A binder at this site on a bacterial DUF7673 domain-containing protein faced a problem of mixed chemistry. It had to cover aromatic and aliphatic side chains on the target's helices while accommodating the charges and polar loop backbone around them.

Target sequence: MEDRVRFALEKLLNVAHGDTGQSRRVGNFLLAWWNAGVHGGFDLTDLADLDREICEDIITIFTFIAREETLSYPNAYKPEIIQIIRRWRPHVEID

The starting design was a 64-residue minibinder that met the site with two helices: SLIPEEKQLFKLAQMYFKAQGAVKMSGDSKLKKEFYENWLSVRAEIEAHLAEHGDELEARAAAN

The two are predicted to dock like this:
């Protein structure tokens, strides 16, 4: 993962750990990437309420994901993802 | 605001994650092949979109 993509992902992770409406919407995107079957997909209407810079970071990340030849997950950031699950999906059991 | 090519990319991203999640949840079941083929189909749509618009999309994201 090149530095530009890694910086974008770390920015999105930081936003998702906040307590704002944009934090929840970025959390929805990251958890859809992590496991949409468990956490649900993200809603296209969320995009209208995200700052342009956040939307650009999401585009950067998804372009990287889509160009991967295999299923790609942010496994290096699993601890951060678990905290996001606990914040935005408190009903989901984490094993 | 988002341009049409960006809106389409986000729609494809929603479809992509749904397909990717289905593959993950299928495990080793008989459904895995069907779900994997659907994932490949969605991925091919995204590749076509990025082949046509990818340089523009990345340039806009990098410029701001």
């Amino acid at each position: 993962m090149e530095d530009r993509v890694r910086f974008a992902l770390e920015k999105l992770l930081n936003v998702a750990h906040g307590d704002t409406g944009q934090s929840r919407r970025v959390g929805n995107f990251l958890l859809a990437w992590w496991n949409a079957g468990v956490h649900g997909g993200f809603d296209l209407t969320d995009l209208a309420d995200l700052d342009r810079e956040i939307c650009e970071d999401i585009i950067t990340i998804f372009t990287f994901i889509a160009r991967e030849e295999t299923l790609s997950y942010p496994n290096a950031y699993k601890p951060e993802i678990i905290q996001i699950i606990r914040r935005w999906r408190p009903h989901v059991e984490i094993d | 605001s988002l341009i049409p090519e960006e809106k389409q990319l986000f729609k494809l991203a929603q479809m992509y994650f749904k397909a990717q999640g289905a593959v993950k949840m299928s495990g080793d079941s008989k459904l895995k092949k069907e779900f994997y083929e659907n994932w490949l189909s969605v991925r091919a749509e995204i590749e076509a979109h990025l082949a046509e618009h990818g340089d523009e999309l990345e340039a806009r994201a990098a410029a701001n």

All structures and outcomes here came from computation rather than experiment. Each step applied one or two mutations to the best design so far and was compared with it.

The first step was L50K, in the binder's second helix, where Leu50 rested against target Thr63. Predicted binding was far weaker than for the starting design. No reliable pose emerged, but the cost of partly burying a charge was a plausible cause. Leu50 stayed.

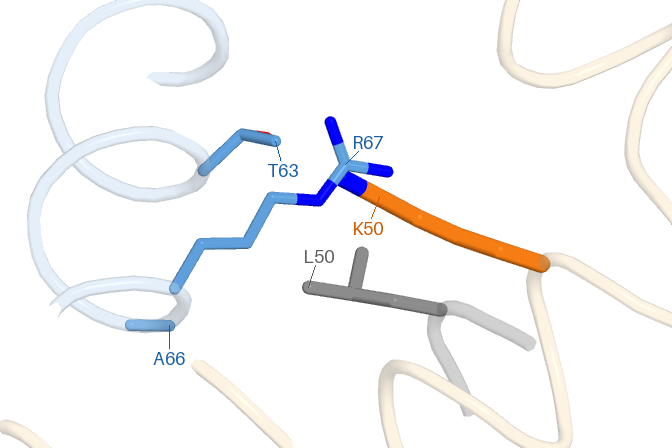
L50K overlaid on the earlier pose, with the old side chain gray, the new one orange, and target Thr63, Ala66 and Arg67 blue. Dashes in these pictures mark polar contacts in a single prediction; the text goes by what most predictions agree on, which may be fewer bonds.

E47L replaced a second-helix glutamate that had no steady target contact. The variant showed better predicted binding and was carried forward. The new leucine lay against target Arg67, and binder Arg43 gained hydrogen bonds to the backbone of target Ala66 and Arg67. Arginine has a hydrocarbon stem, which probably suited leucine.

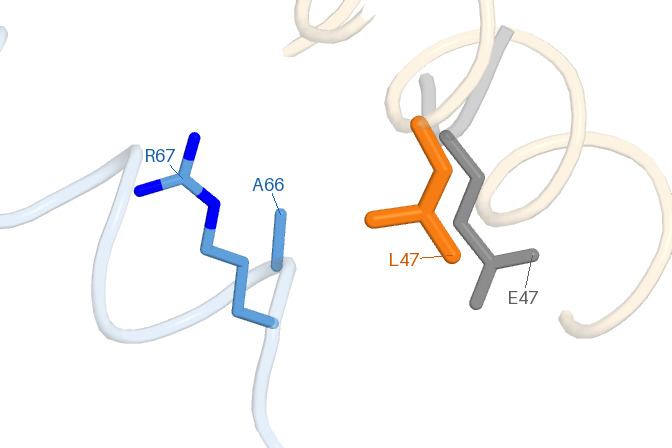
E47L with target Ala66 and Arg67.

M25V shortened a first-helix residue that touched target Val38. Computed binding was essentially flat, so Met25 remained. Valine met target Gly37 instead, perhaps exchanging one modest contact for another.

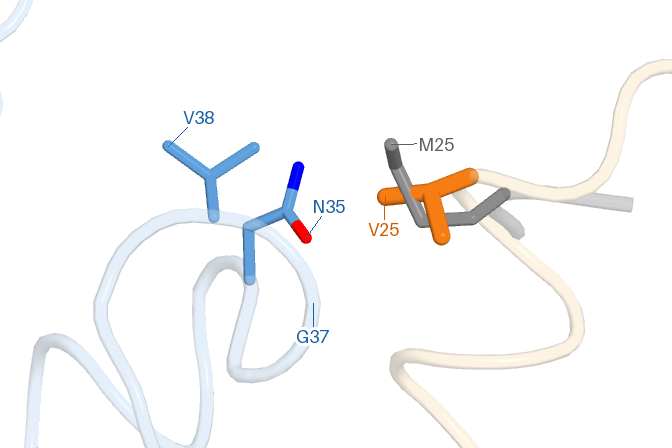
M25V with target Asn35, Gly37 and Val38.

L47Y and E58L changed two binder partners of target Arg67, the leucine against it and the glutamate salt-bridged to it. The pair greatly weakened predicted binding and was dropped. Without a dependable pose, crowding by tyrosine and loss of the charge pair both remained possible explanations.

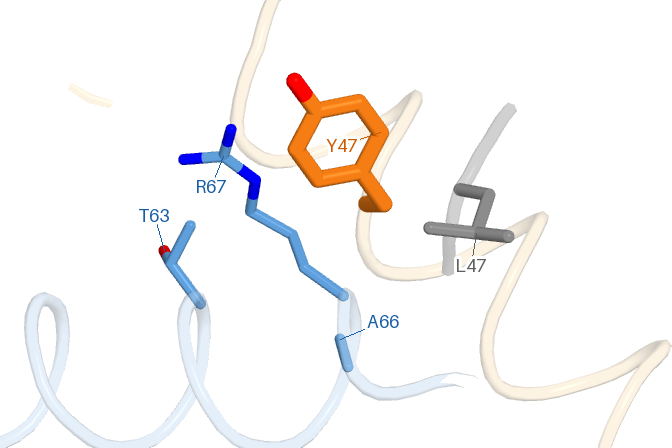
L47Y with target Thr63, Ala66 and Arg67.

W39I altered the second-helix tryptophan lying across target loop residues Thr70 and Leu71. The predicted effect was unfavorable, and Trp39 stayed. Isoleucine reached only Leu71, while binder Val23 lost that same residue and binder Gln20 lost its hydrogen bond to target Tyr73. The broad ring probably helped seat this loop.

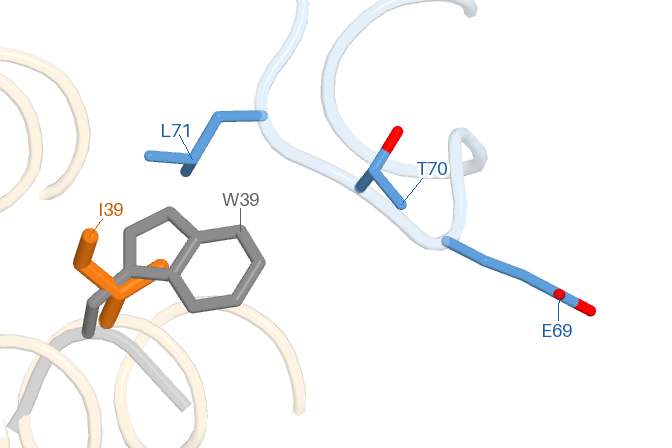
W39I with target Glu69, Thr70 and Leu71.

E6Y replaced a first-helix glutamate that paired with target Arg52 and touched Ile59. The variant was predicted to associate about as readily as the best design so far and was not kept. Tyrosine lay against target Cys55, Glu56 and Ile59 and hydrogen-bonded to Glu56, apparently offsetting the lost salt bridge.

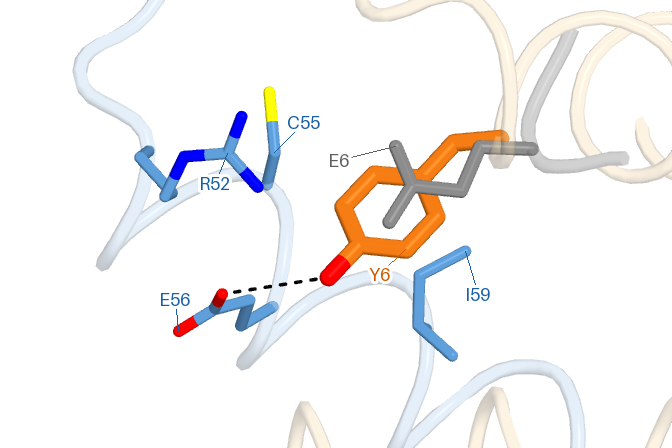
E6Y with target Arg52, Cys55, Glu56 and Ile59.

F17G and K24R came together in the first helix. Phe17 filled a target pocket of Phe29, Ala32, Trp33, Phe42, Phe62 and Ile65; Lys24 hydrogen-bonded to the backbone of target Trp34 and touched Asn35 and Tyr73. Predicted binding strength was far lower, and both were discarded. Arginine preserved lysine's contacts, whereas glycine merely grazed target Ala36, making the emptied pocket the likelier cause.

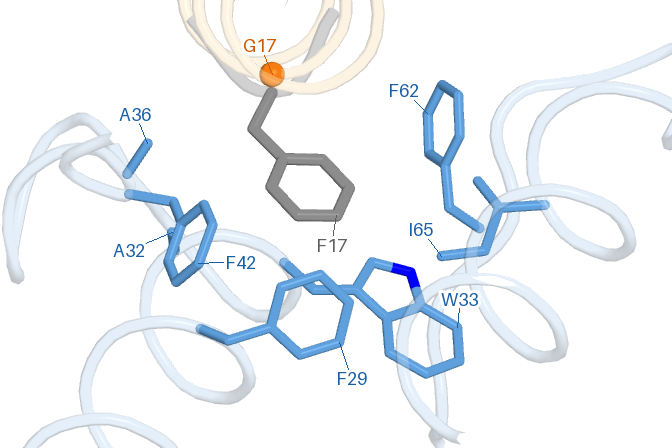
F17G with target Phe29, Trp33, Phe42 and Phe62.

F10L and I46V trimmed a residue on each helix. Phe10 touched target Leu47, Ile58 and Ile59, and Ile46 touched target Phe62. The variant showed better modelled binding, and both mutations were kept. Leu10 retained only target Leu47, Val46 added target Ala66, and binder Tyr16 gained a hydrogen bond to the backbone of target Ile65. Smaller side chains may have let the helices settle, though neither mutation was tested alone.

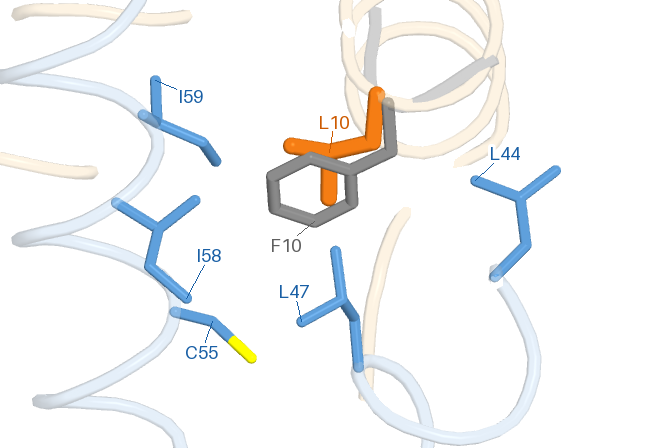
F10L with target Leu44, Leu47, Cys55, Ile58 and Ile59.

G21A changed a first-helix glycine that skimmed target Asn35 and Gly37, while R43L replaced the arginine bonded to the backbone of target Ala66 and Glu68. Computed binding was sharply down, with no trustworthy pose, and neither was kept. Leucine's side chain cannot donate hydrogen bonds, and alanine may have lacked room.

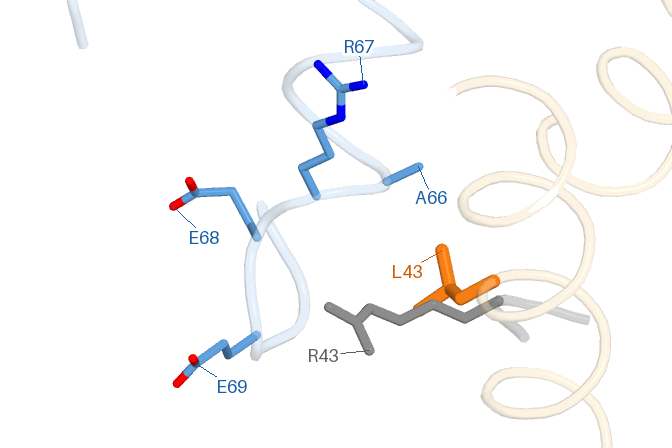
R43L overlaid on the earlier pose, with target Ala66 through Glu69.

Q20W and W39Y both faced one target loop. Gln20 touched target Leu71 and Tyr73 and bonded to the Ser72 backbone, while Trp39 covered target Thr70 and Leu71. The pair severely weakened predicted binding and was rejected. No convincing pose formed; excess bulk at position 20 or reduced coverage at 39 could have contributed.

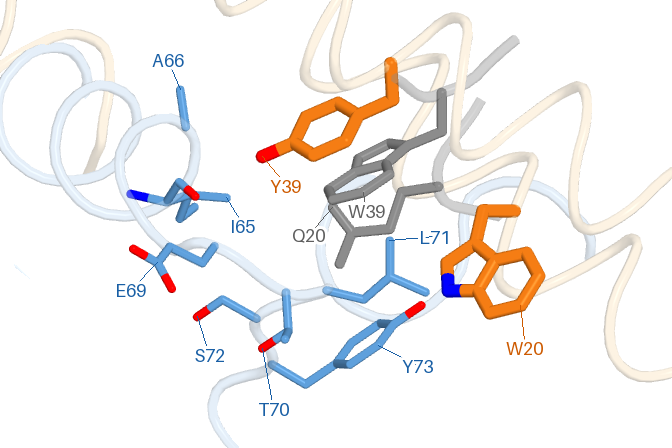
Q20W and W39Y overlaid on the earlier pose, with target Thr70 through Tyr73.

S1W changed the binder's terminal serine, whose backbone bonded to target Arg52, and G21Y changed the glycine near target Asn35 and Gly37. The prediction was strongly unfavorable, so neither advanced. Trp1 kept the backbone bond and Tyr21 pressed against both neighbors, but binder Lys24 lost target Trp34 and Asn35, and binder Met25 lost target Val38. Tyrosine may have wedged the surfaces apart.

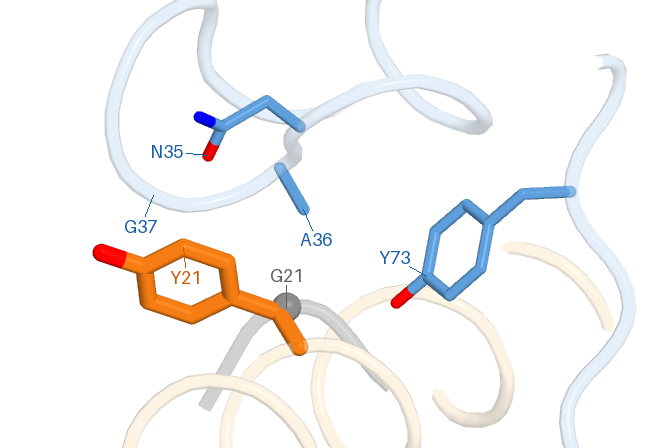
G21Y with target Asn35, Ala36, Gly37 and Tyr73.

Y16F was paired with V42I. Binder Tyr16 touched target Phe62, Ile65 and Ala66 and bonded to the Ile65 backbone; binder Val42 had no steady partner. The variant was expected to associate about as readily as before and was set aside. Phenylalanine kept the packing and Ile42 remained unengaged, suggesting that the hydroxyl was dispensable.

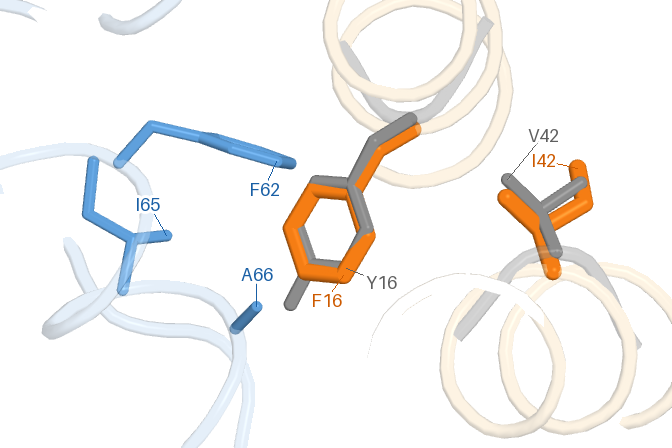
Y16F and V42I with target Phe62, Ile65 and Ala66.

R43I and L57Y altered the second helix, where Arg43 bonded to the backbone of target Ala66 and Glu68, and Leu57 brushed target Ile59. Predicted binding fell far below the best design so far, which stood. No credible pose remained. Losing arginine's hydrogen bonds was again a plausible cause, although tyrosine's bulk could not be excluded.

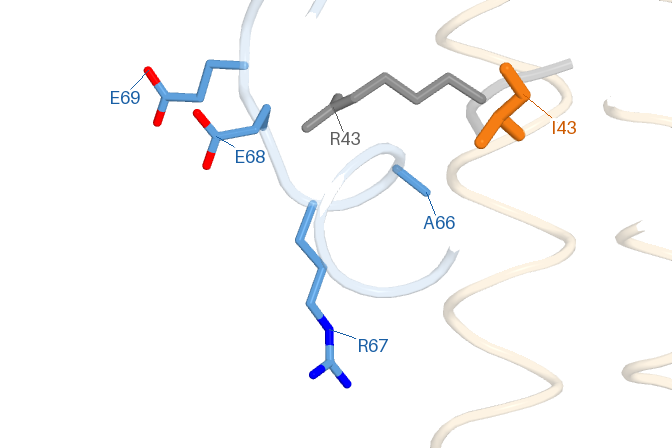
R43I overlaid on the earlier pose, with target Ala66 through Glu69.

K7I replaced a first-helix lysine without steady target contact, and L57I reshaped the leucine near target Ile59. The variant showed better predicted binding and became the best design so far. Neither isoleucine added a contact. Binder Leu10 reached target Ile59, but binder Glu6 lost its salt bridge and approached the like-charged target Glu56. The contacts did not explain the gain.

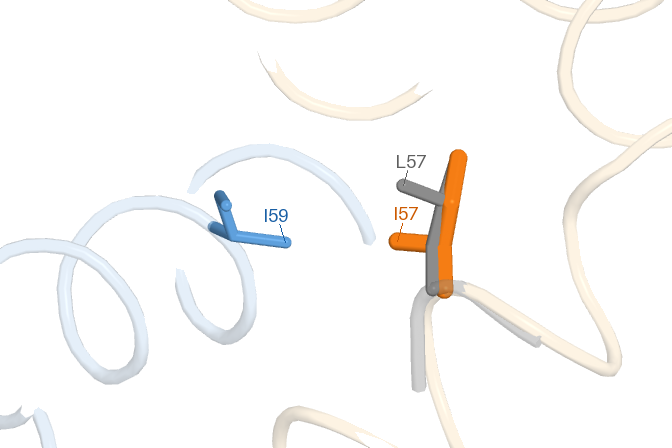
L57I with target Ile59.

L9Y enlarged a first-helix residue resting on target Phe62. Computed binding was about level, and Leu9 stayed. Tyrosine added contact with target Ile59 and a hydrogen bond to Thr63, but binder Val46 and Leu47 lost target Ala66 and Arg67, respectively, perhaps cancelling the benefit.

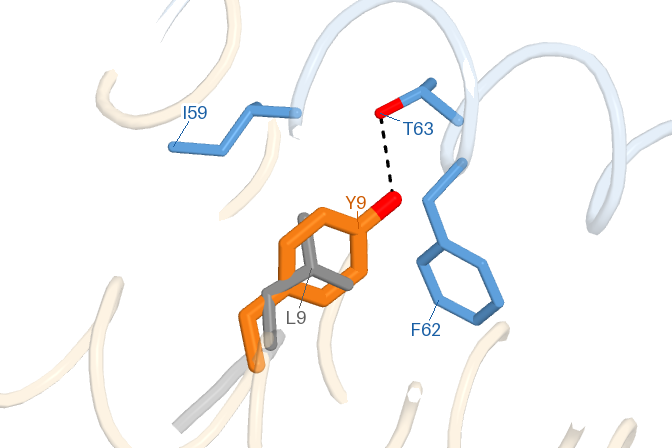
L9Y with target Ile59, Phe62 and Thr63.

K18F changed a first-helix lysine grazing target Ala36, and W39M replaced the tryptophan on target Thr70 and Leu71. Together they greatly weakened modelled binding and were dropped. Phe18 gained nothing, Met39 held only target Leu71, and binder Gln20 lost target Ser72 and Tyr73. The resemblance to W39I pointed toward the missing ring, without isolating it.

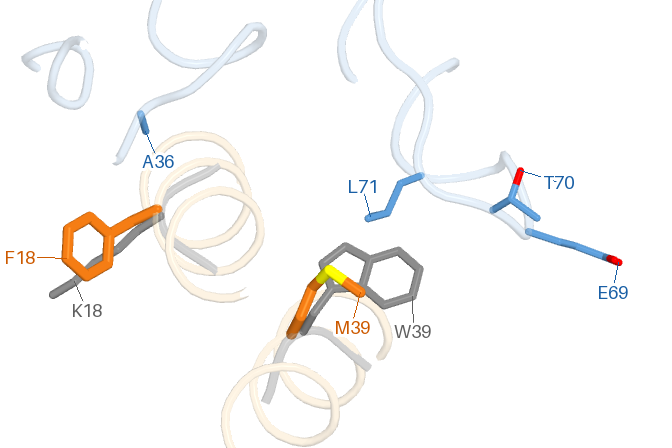
W39M and K18F with target Ala36, Glu69, Thr70 and Leu71.

M25E put a charge where methionine touched target Val38. The predicted effect was neutral, so Met25 remained. Glutamate hydrogen-bonded to target Asn35 instead, suggesting that this position could use either polar or nonpolar partners.

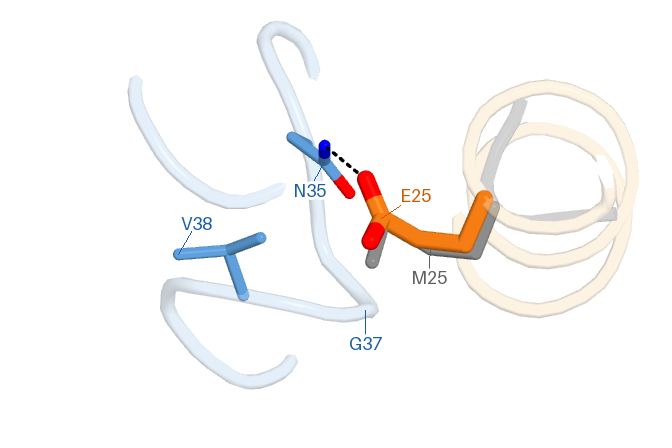
M25E with target Asn35, Gly37 and Val38.

F17W enlarged the binder's pocket residue, while E58Q neutralized the glutamate that touched target Thr63 and paired with Arg67. The variant was predicted to associate less readily and was not kept. Tryptophan retained phenylalanine's partners, but glutamine made only glancing contacts. The lost salt bridge was a likely cause, though pocket strain remained possible.

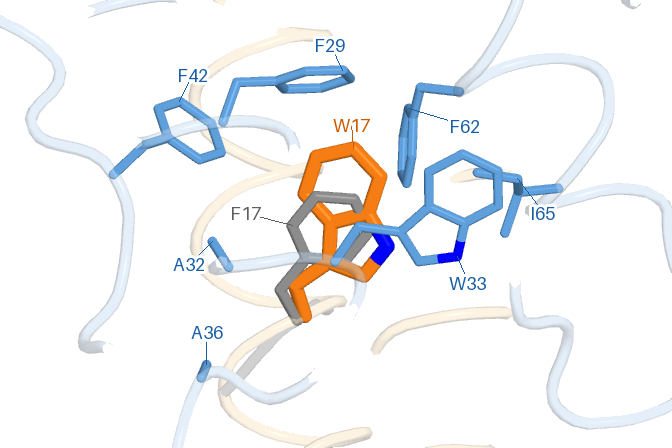
F17W with target Phe29, Trp33, Phe42 and Phe62.

S1T changed the serine now just brushing target Arg52, and F17I replaced the ring in the target's aromatic pocket. Predicted binding was about level with the best design so far, which was retained. Thr1 remained marginal, while Ile17 touched only target Ala32, Trp33 and Phe42. Partial hydrophobic filling apparently sufficed.

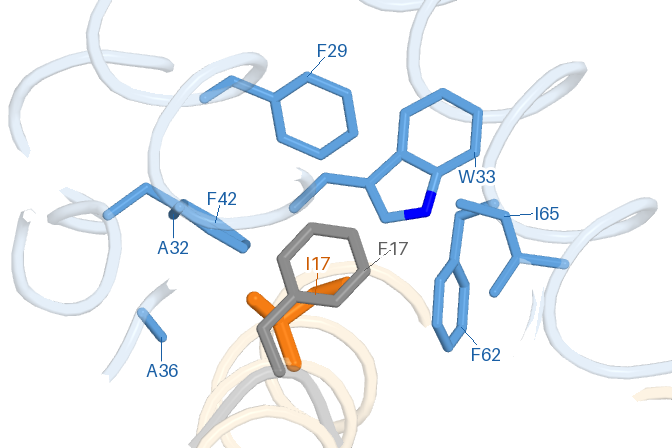
F17I with target Ala32, Trp33, Phe42 and Phe62.

The best design overall carried K7I, F10L, I46V, E47L and L57I, and was predicted to bind far better than the start, with a confidently modelled interface.

Final sequence: SLIPEEIQLLKLAQMYFKAQGAVKMSGDSKLKKEFYENWLSVRAEVLAHLAEHGDEIEARAAAN

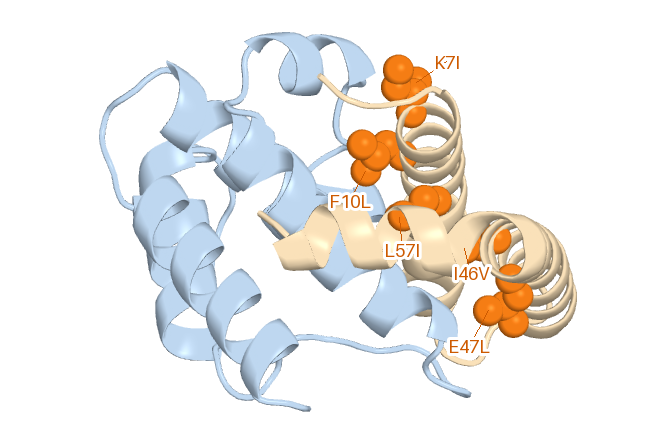
The final complex, with the target pale blue, the binder pale orange, and side chains that differ from the start as orange spheres.

The predictions favored a substantial hydrophobic side chain at binder position 17, phenylalanine or isoleucine, in the pocket around target Trp33 and Phe42. They also favored binder Trp39 across target Thr70 and Leu71, and leucines at binder positions 47 and 50 against target Arg67 and Thr63. The smaller binder residues Leu10 and Val46 were preferred as a pair, as were Ile7 and Ile57.

Evidence for the polar contacts came from paired mutations and was less certain. It supported keeping binder Gln20 and Arg43 as hydrogen-bond partners for the target backbone, and binder Glu58 opposite target Arg67. Binder positions 6, 9 and 25 tolerated changes in chemistry. The changes to avoid in the binder, by these predictions, were lysine at 50, a smaller side chain at 39 and, probably, glycine at 17, a hydrophobic residue at 43 or anything larger than glycine at 21.